A phenylalanine set in a loop, with a methionine as its neighbour, gives this site on a bacterial TfoX family protein a distinctly greasy character. The starting binder is a helical miniprotein of 85 residues. All structures and binding effects described here are predicted by computation, and none has been measured.

Target sequence: MPLAAFNEKHKETLDEMLLPIPGVKAGKMFGLPGYYVDGKLFACVWEDGVSLKVPPEVREELLAKRGVEPFVPMEGRPMKEWVLINRKNSRDYLKLEDAFVSAVEYVLSLPKKSPRKKIKR

Starting binder sequence: MSFEEFIRELEEVFQELGEAGVSVEEVRARFEGLDLTPGELRDTVEWARELVRQYPDAPPERLVEMLADLVRLALEEGDPEFNAD

Predicted starting complex, target first:
Amino acid sequence: MPLAAFNEKHKETLDEMLLPIPGVKAGKMFGLPGYYVDGKLFACVWEDGVSLKVPPEVREELLAKRGVEPFVPMEGRPMKEWVLINRKNSRDYLKLEDAFVSAVEYVLSLPKKSPRKKIKR
Amino acid sequence: MSFEEFIRELEEVFQELGEAGVSVEEVRARFEGLDLTPGELRDTVEWARELVRQYPDAPPERLVEMLADLVRLALEEGDPEFNAD
């Protein structure tokens, strides 16, 4: 599947669902539509699906659903805290609002990463 | 691997995608500020080869953007496979 493609209807639906949440901002990741809170990516519109960063217990629940698989943007390197949720009908993501809220809460709960050694100047 | 060797290696990798290749200026803009170690530079070239293999129809600039984003995420999350060197 070409990397350049993403589902515009999925983006429209996620904009409707996620941008009203305080602190959520649209941006880009991998050159595709992405969603951030507190500067941290939690969702990306990816090809025919939506990827989502979630805690392990939510990830297990989502993976048991139809059309949900590990998120593997680069072969051989699955993203351990992420899933890819494939849906043909973009409105079906509205039925998964609780998972998206969990993703927002999850990334807000993460400690700020230790700065990589930064050299002033 | 030096950063200048890294640039040359990436140019070779992305030339397989066709006529445009990658801009040296774009590679430098995306990667120089990440302060990658020589081992991380080698790992990044390996990731570039995998992206080219996996996405042969993608424009090179899209793959460079994706590569830089993957590297940045790996650095932020402390990915043991990327930092093994």

The phenylalanine is target F30. The binder's fourth helix lies against it and M29, the third helix rests on target M74, and acidic binder residues pair with target K53, R77 and R116. Each design mutates the baseline, meaning the best binder so far.

## Design 1: positions 69, 75 and 82

The mutations are D to N at position 69, L to Y at position 75 and F to M at position 82. In the fourth helix, D69 rests on target M29 and F30 and hydrogen-bonds to the F30 backbone, while L75 lies against target R116. Loop residue F82 grazes target R77.

This combination is expected to reduce affinity sharply and is discarded. No reliable binding geometry emerges. Asparagine may be a poorer partner for the backbone than charged aspartate, but any of the mutations could be responsible.

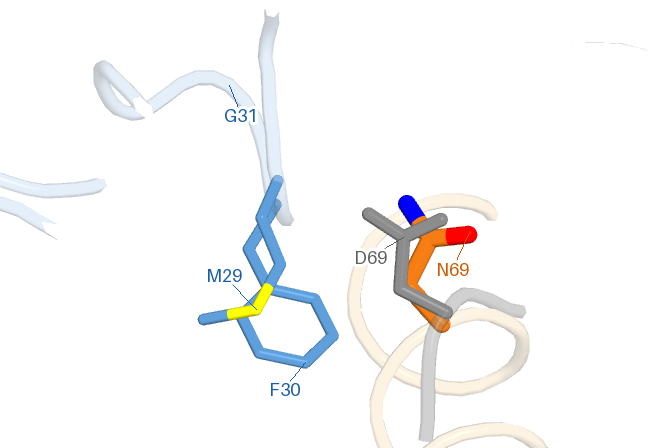
D to N at position 69 beside target M29, F30 and G31, with the old side chain gray, the new one orange and target residues blue. In every panel, a dashed line is a polar contact in that particular model; the description keeps to bonds found in a majority of the models.

## Design 2: positions 75 and 81

Here L to K at position 75 accompanies E to D at position 81. L75 contacts target R116, and binder E81, in a loop, forms a salt bridge with target R77.

Predicted affinity hardly moves, so the baseline stays. K75 only brushes target K113, and D81 pairs with target K80. Binder D35 and E40 let go of R116, while binder R53 gains a salt bridge with target E75. These exchanges may roughly cancel.

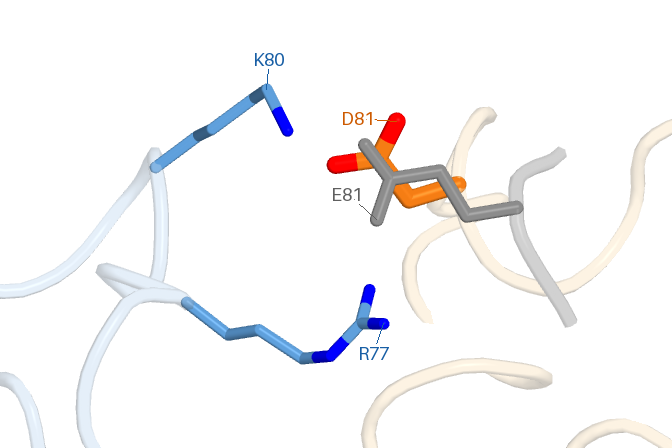
E to D at position 81, with target R77 and K80.

## Design 3: positions 47, 66 and 77

This design combines W to M at position 47, M to Y at position 66 and E to D at position 77. W47, in the third helix, covers target M74 and R77. M66, in the fourth, sits among target L3, F30, W46 and P73. Loop residue E77 pairs with target K53.

The set is expected to enhance affinity and becomes the baseline. M47 keeps the tryptophan's partners. Y66 keeps the methionine's and adds a hydrogen bond to the P73 backbone, so an aromatic ring with a polar tip seems to suit this hydrophobic patch. D77 leaves K53 to contact target M79 and K80 and bond to the backbone of target K80 and E81, despite the latter's like charge. Binder E76 now bonds to the K53 backbone. The credit cannot be divided among the mutations.

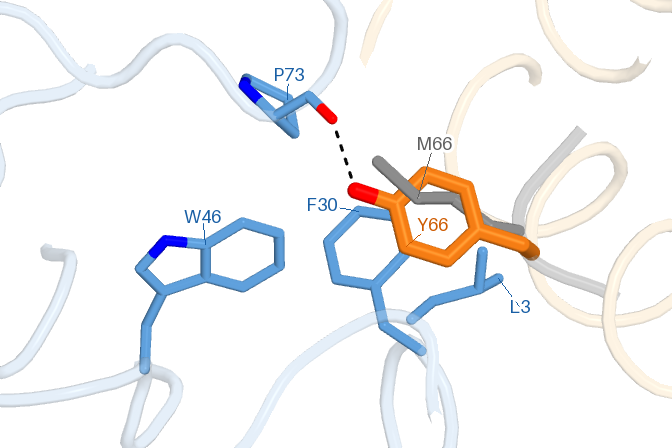
M to Y at position 66, with target L3, F30, W46 and P73.

## Design 4: positions 50, 69 and 76

The mutations are E to Q at position 50, D to T at position 69 and E to K at position 76. E50, in the third helix, touches target M74. D69 and E76 bond to the backbone of target F30 and K53, respectively.

Affinity is expected to fall, and the baseline is retained. Q50 still touches M74, but the binder shifts. T69 lies against target M29 and W46 without the F30 bond, and K76 has no lasting partner. Losing both backbone bonds is a plausible cause.

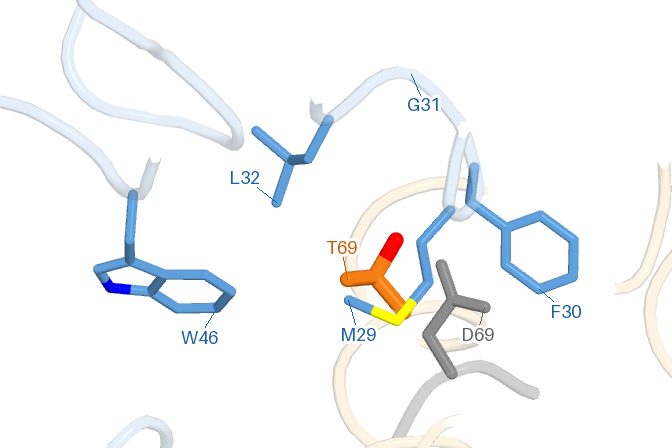
D to T at position 69, with target M29, F30, G31 and W46.

## Design 5: positions 34 and 70

L to F at position 34 is paired with L to Q at position 70. Loop residue L34 makes a backbone hydrogen bond with target R116. L70, in the fourth helix, nestles against target F30, P73 and M74.

The pair is expected to leave affinity about the same and is not adopted. F34 scarcely reaches R116, and Q70 keeps only M74. The contacts do not explain why these losses cost so little.

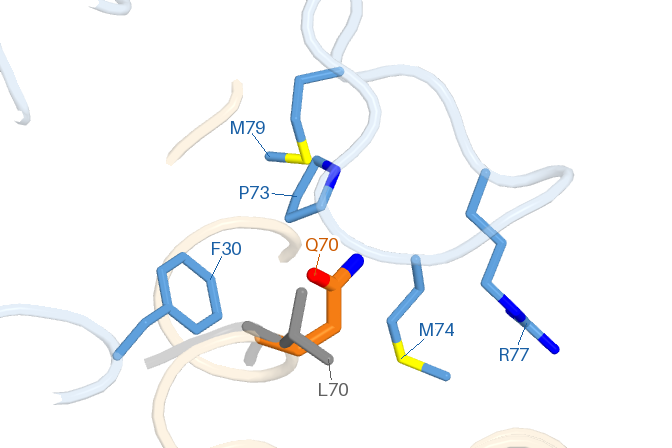
L to Q at position 70, with target F30, P73 and M74.

## Design 6: positions 63 and 66

The fourth helix receives L to K at position 63 and Y to K at position 66. L63 touches target L3, while Y66 contacts target L3, F30, W46 and P73.

A large drop in affinity is predicted, and the lysines are rejected. K63 makes no stable contact. K66 still reaches L3 and F30 but loses W46, P73 and the backbone bond. Charged groups are costly to remove from water, which probably makes them poor fits for this patch.

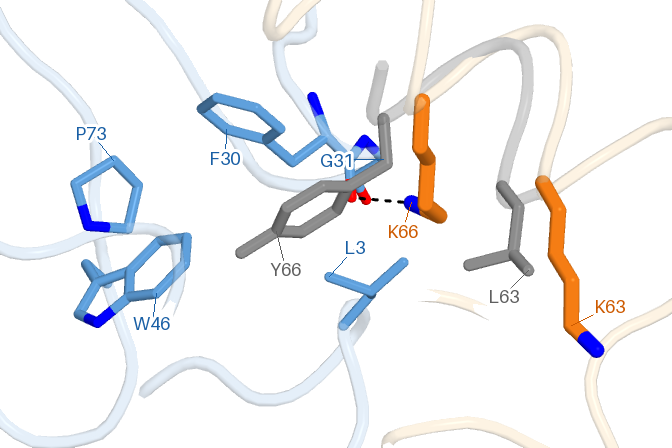
Y to K at position 66 and L to K at position 63, with target L3, F30, W46 and P73.

## Design 7: positions 76 and 78

E to K at position 76 now comes with G to P at position 78. E76 bonds to the backbone of target K53, and loop residue G78 has no steady partner.

These mutations are expected to reduce affinity, leaving the baseline in place. Neither new residue holds the target, and the shifted binder loses contacts with R116. As in design 4, lysine may be unwelcome near the basic K53, though proline could also distort the loop.

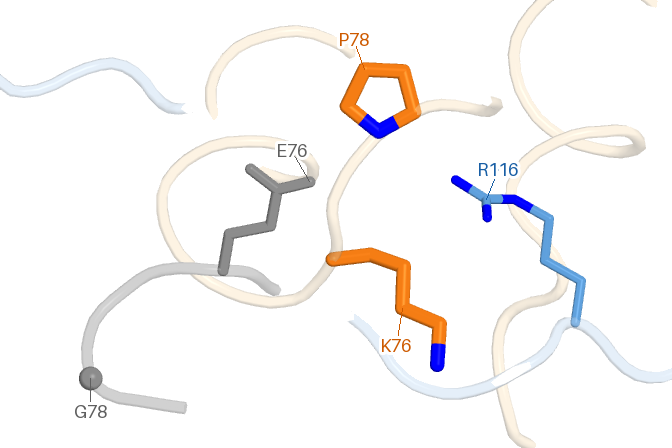
E to K at position 76 and G to P at position 78, with the old binder laid onto the new pose and target R116 shown.

## Design 8: positions 35 and 69

The mutations are D to E at position 35 and D to M at position 69. Loop residue D35 makes a backbone hydrogen bond with target R116, and D69 bonds to the backbone of target F30.

Weaker binding is predicted, so neither is kept. E35 barely reaches R116. M69 touches target M29, F30 and W46 but gives up the hydrogen bond, and the shifted binder draws L70 and L73 away from F30. Greasy surroundings apparently do not guarantee that a greasy replacement helps.

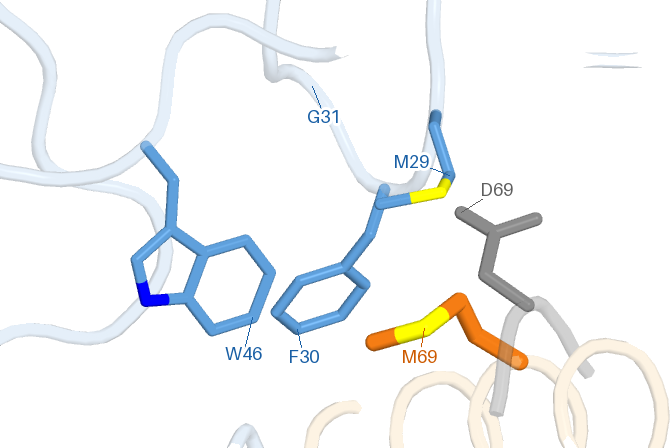
D to M at position 69, with target M29, F30, G31 and W46.

## Design 9: positions 65, 77 and 79

This design carries E to N at position 65, D to A at position 77 and D to E at position 79. E65, in the fourth helix, grazes target G31. D77 bonds to the backbone of target K80 and E81, and its loop neighbour D79 has no regular contact.

The expected effect is reduced affinity, and the baseline stands. N65 is disengaged, and A77 only skims target K53 and E81. Binder E79 picks up a bond to the K80 backbone, but this probably fails to replace the aspartate's hold on that loop.

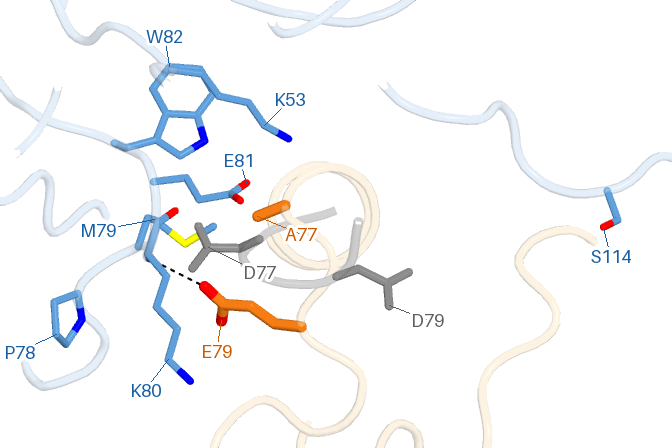
D to A at position 77 and D to E at position 79, with target K53, M79, K80 and E81.

## Design 10: positions 65, 69 and 78

E to L at position 65 joins D to L at position 69 and G to K at position 78. E65 lightly touches target G31, D69 bonds to target F30, and G78 has no steady contact.

Predicted affinity falls steeply, and the design is dropped. The complex has no dependable arrangement to inspect. Leucine cannot make the aspartate's side-chain hydrogen bonds, which offers one possible explanation.

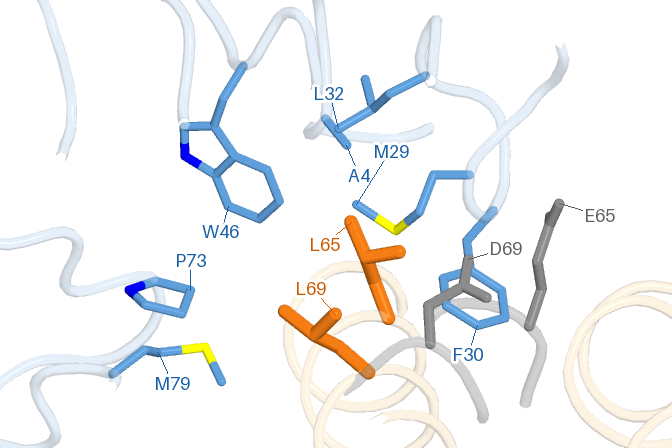
D to L at position 69 and E to L at position 65, with target M29, F30, W46 and P73.

## Design 11: positions 37 and 47

T to D at position 37 is combined with M to W at position 47, restoring the starting residue there. Loop residue T37 brushes target R116, and M47 lies on target M74 and R77.

This pair is expected to reduce affinity and is set aside. W47 has the same partners as methionine, and D37 grazes target K118. The binder shifts, with D35, E40 and L75 losing R116. Either the bulkier ring or the new charge could cause the movement.

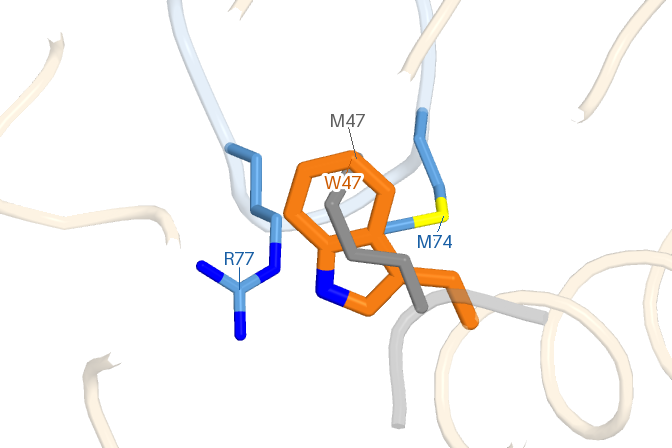
M to W at position 47, with target M74 and R77.

## Design 12: positions 40 and 47

The third helix receives E to R at position 40 and M to A at position 47. E40 forms a salt bridge with target R116, while M47 touches target M74 and R77.

Little change in affinity is expected, and the baseline remains. R40 has no stable partner, and A47 retains only M74. Neither the salt bridge nor a large side chain at position 47 seems essential. Since R116 contacts also vanish here, their loss alone is unlikely to explain the earlier declines.

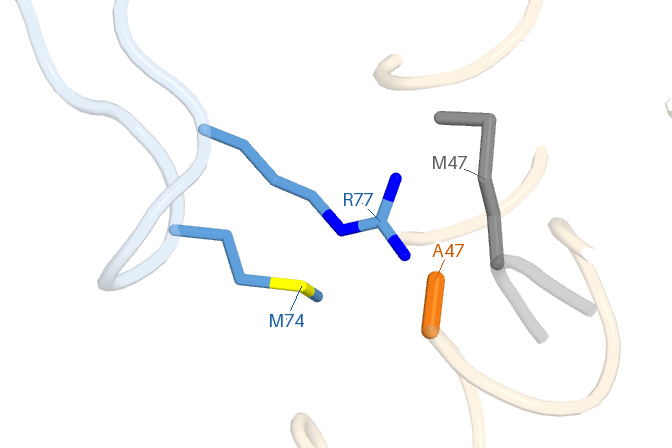
M to A at position 47, with target M74 and R77.

## Design 13: positions 55, 73 and 81

The mutations are Y to F at position 55, L to V at position 73 and E to Q at position 81. Loop residue Y55 touches target L3. L73, in the fourth helix, contacts target F30, M79 and W82. Binder E81 skims target P56 and Y106.

Together they are expected to reduce affinity and are not carried forward. F55 spreads over target M1, P2 and L3, and Q81 bonds to the backbone of target G76. V73 trades F30 for M29, while binder E76 and D77 lose backbone bonds, although D77 gains a salt bridge with K53. The shorter valine may seat this end of the helix differently.

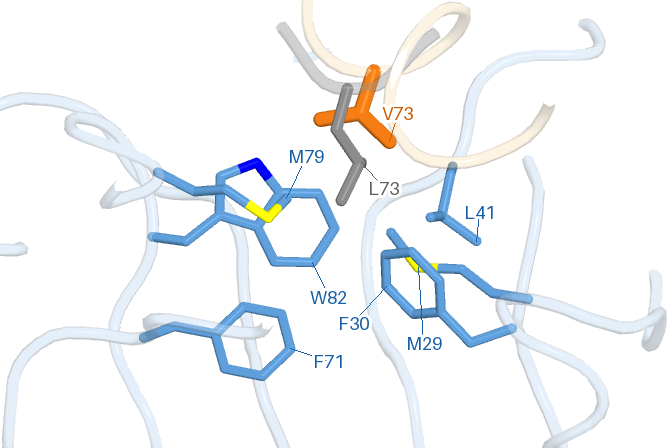
L to V at position 73, with target M29, F30, M79 and W82.

## Design 14: positions 37, 66 and 69

Here T to Q at position 37 accompanies Y to I at position 66 and D to F at position 69. T37 grazes target R116. Y66 and D69 both touch target F30, and they bond to the backbone of P73 and F30, respectively.

Affinity is expected to suffer greatly, so the baseline holds. No convincing complex is predicted. Neither isoleucine nor phenylalanine has a polar side-chain group, and removing both bonds may leave the helix poorly anchored.

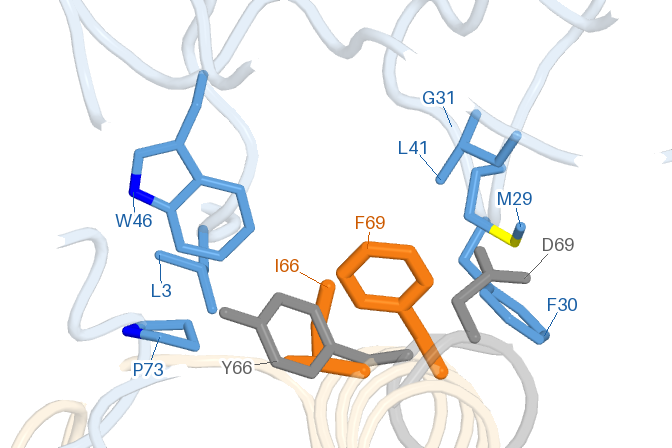
Y to I at position 66 and D to F at position 69, with target M29, F30, W46 and P73.

## Design 15: positions 34 and 41

The mutations are L to I at position 34 and L to A at position 41. L34 makes a backbone hydrogen bond with target R116. L41, in the third helix, has no steady target contact.

The pair is expected to enhance affinity greatly and becomes the baseline. The binder shifts and engages the target's C-terminal tail. I34 makes a backbone bond with target R121, and A41 lightly touches target I119. Binder F3, in the first helix, now lies against I119 and R121 and bonds backbone to backbone with K120. This outweighs the loss of Y55 and Y66 contacts with target L3. Trimming the leucine may open room for the tail, though neither mutation is tested alone.

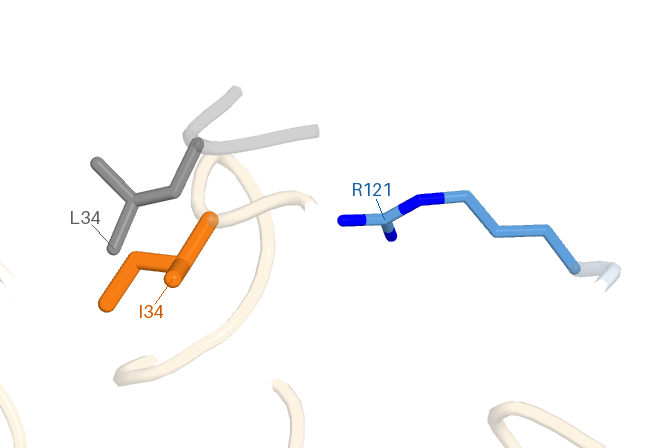
L to I at position 34, with target R121.

## Design 16: positions 55 and 59

Y to E at position 55 is paired with P to I at position 59, both loop sites. Y55 now touches target M1 and bonds to its backbone, and P59 brushes target L3.

Predicted affinity is essentially unchanged, and the baseline is kept. E55 preserves both interactions with M1, while I59 makes no lasting contact. An aromatic ring appears dispensable at position 55.

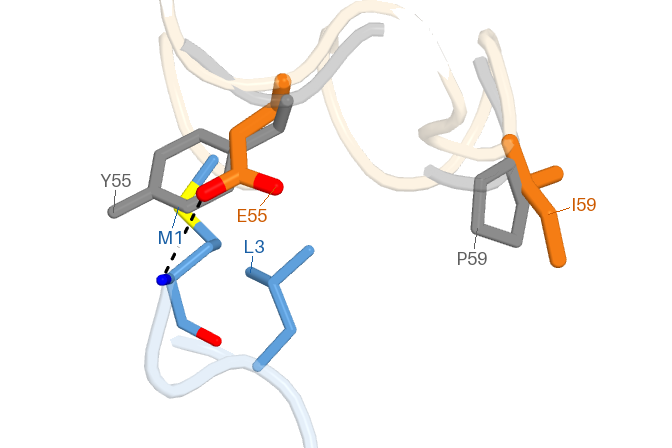
Y to E at position 55 and P to I at position 59, with target M1 and L3.

## Design 17: positions 2 and 38

This design makes S to T at position 2 and P to E at position 38. S2, near the binder's N-terminus, skims target I119 and K120. P38, in the third helix, rests on I119.

No clear effect on affinity is expected, so neither is adopted. T2 behaves like serine, and E38 only grazes target K117 and I119. Binder Y55 and Y66 lose target M1, but R62 and Y66 gain target L3, perhaps in compensation.

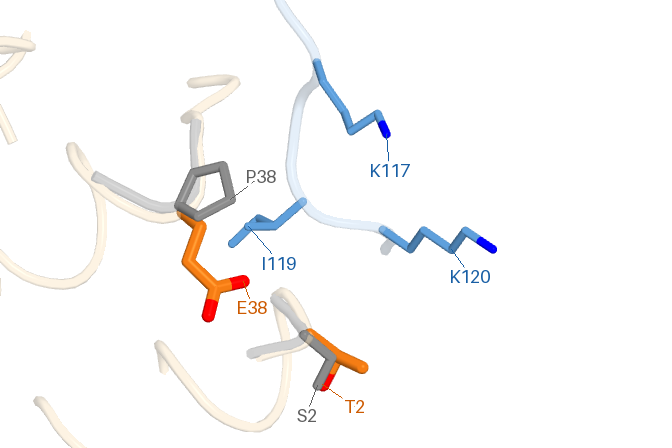
P to E at position 38 and S to T at position 2, with target K117, I119 and K120.

## Design 18: positions 2 and 33

S to T at position 2 returns with G to D at position 33. S2 lightly touches target I119 and K120, and loop residue G33 brushes target R121.

Affinity is expected to stay much the same, and the baseline is unchanged. T2 keeps its faint contacts, and D33 finds no steady partner. An acid near a basic tail seems to add little unless it pairs up.

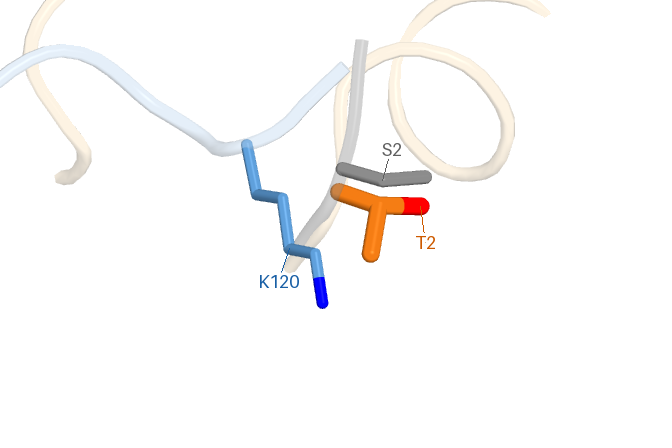
S to T at position 2, with target K120.

## What the target favors

The best binder is design 15, with far higher predicted affinity than the start and a confidently modelled interface. It carries M47, Y66 and D77 from design 3, together with I34 and A41.

Final binder sequence: MSFEEFIRELEEVFQELGEAGVSVEEVRARFEGIDLTPGEARDTVEMARELVRQYPDAPPERLVEYLADLVRLALEDGDPEFNAD

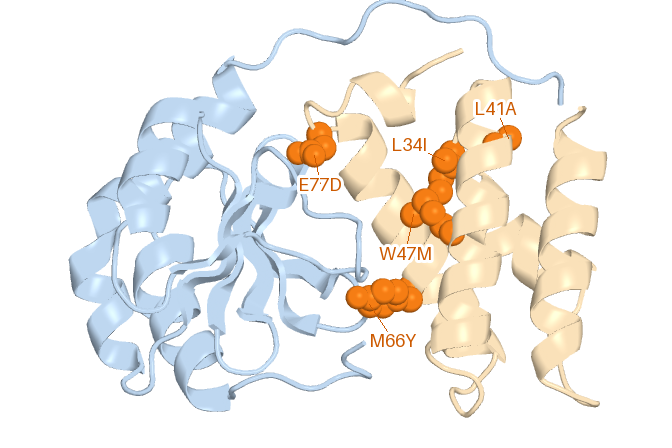
The whole final complex, with the target pale blue, the binder pale orange and side chains that differ from the start as orange spheres.

The predictions favor a hydrophobic face held in place by hydrogen bonds to the target's backbone. Binder Y66 supplies both features, covering target F30, W46 and P73 and bonding to P73. Aspartate is favored at position 69, where it bonds to F30. Every design replacing it is predicted to bind more weakly, although each has other mutations too. Binder L73 contacts target M29, F30, M79 and W82, while M47, L51 and L70 cover target M74. Positions 47 and 70 tolerate some substitution. Further along, the acids E76 and D77 hold the backbone at target K53, K80 and E81.

The largest predicted gain comes with engaging the target's tail. Isoleucine at position 34 and a small residue at 41 accompany an arrangement in which binder F3, F6 and P38 surround target I119, L36 pairs with its backbone, and D35 forms a salt bridge with R121.

The predictions argue against lysines at positions 63 and 66 together, lysine at 76, and trading the hydrogen-bonding side chains at 66, 69 and 77 for purely nonpolar ones. The substitutions tried at peripheral positions 2, 33 and 59 make little predicted difference.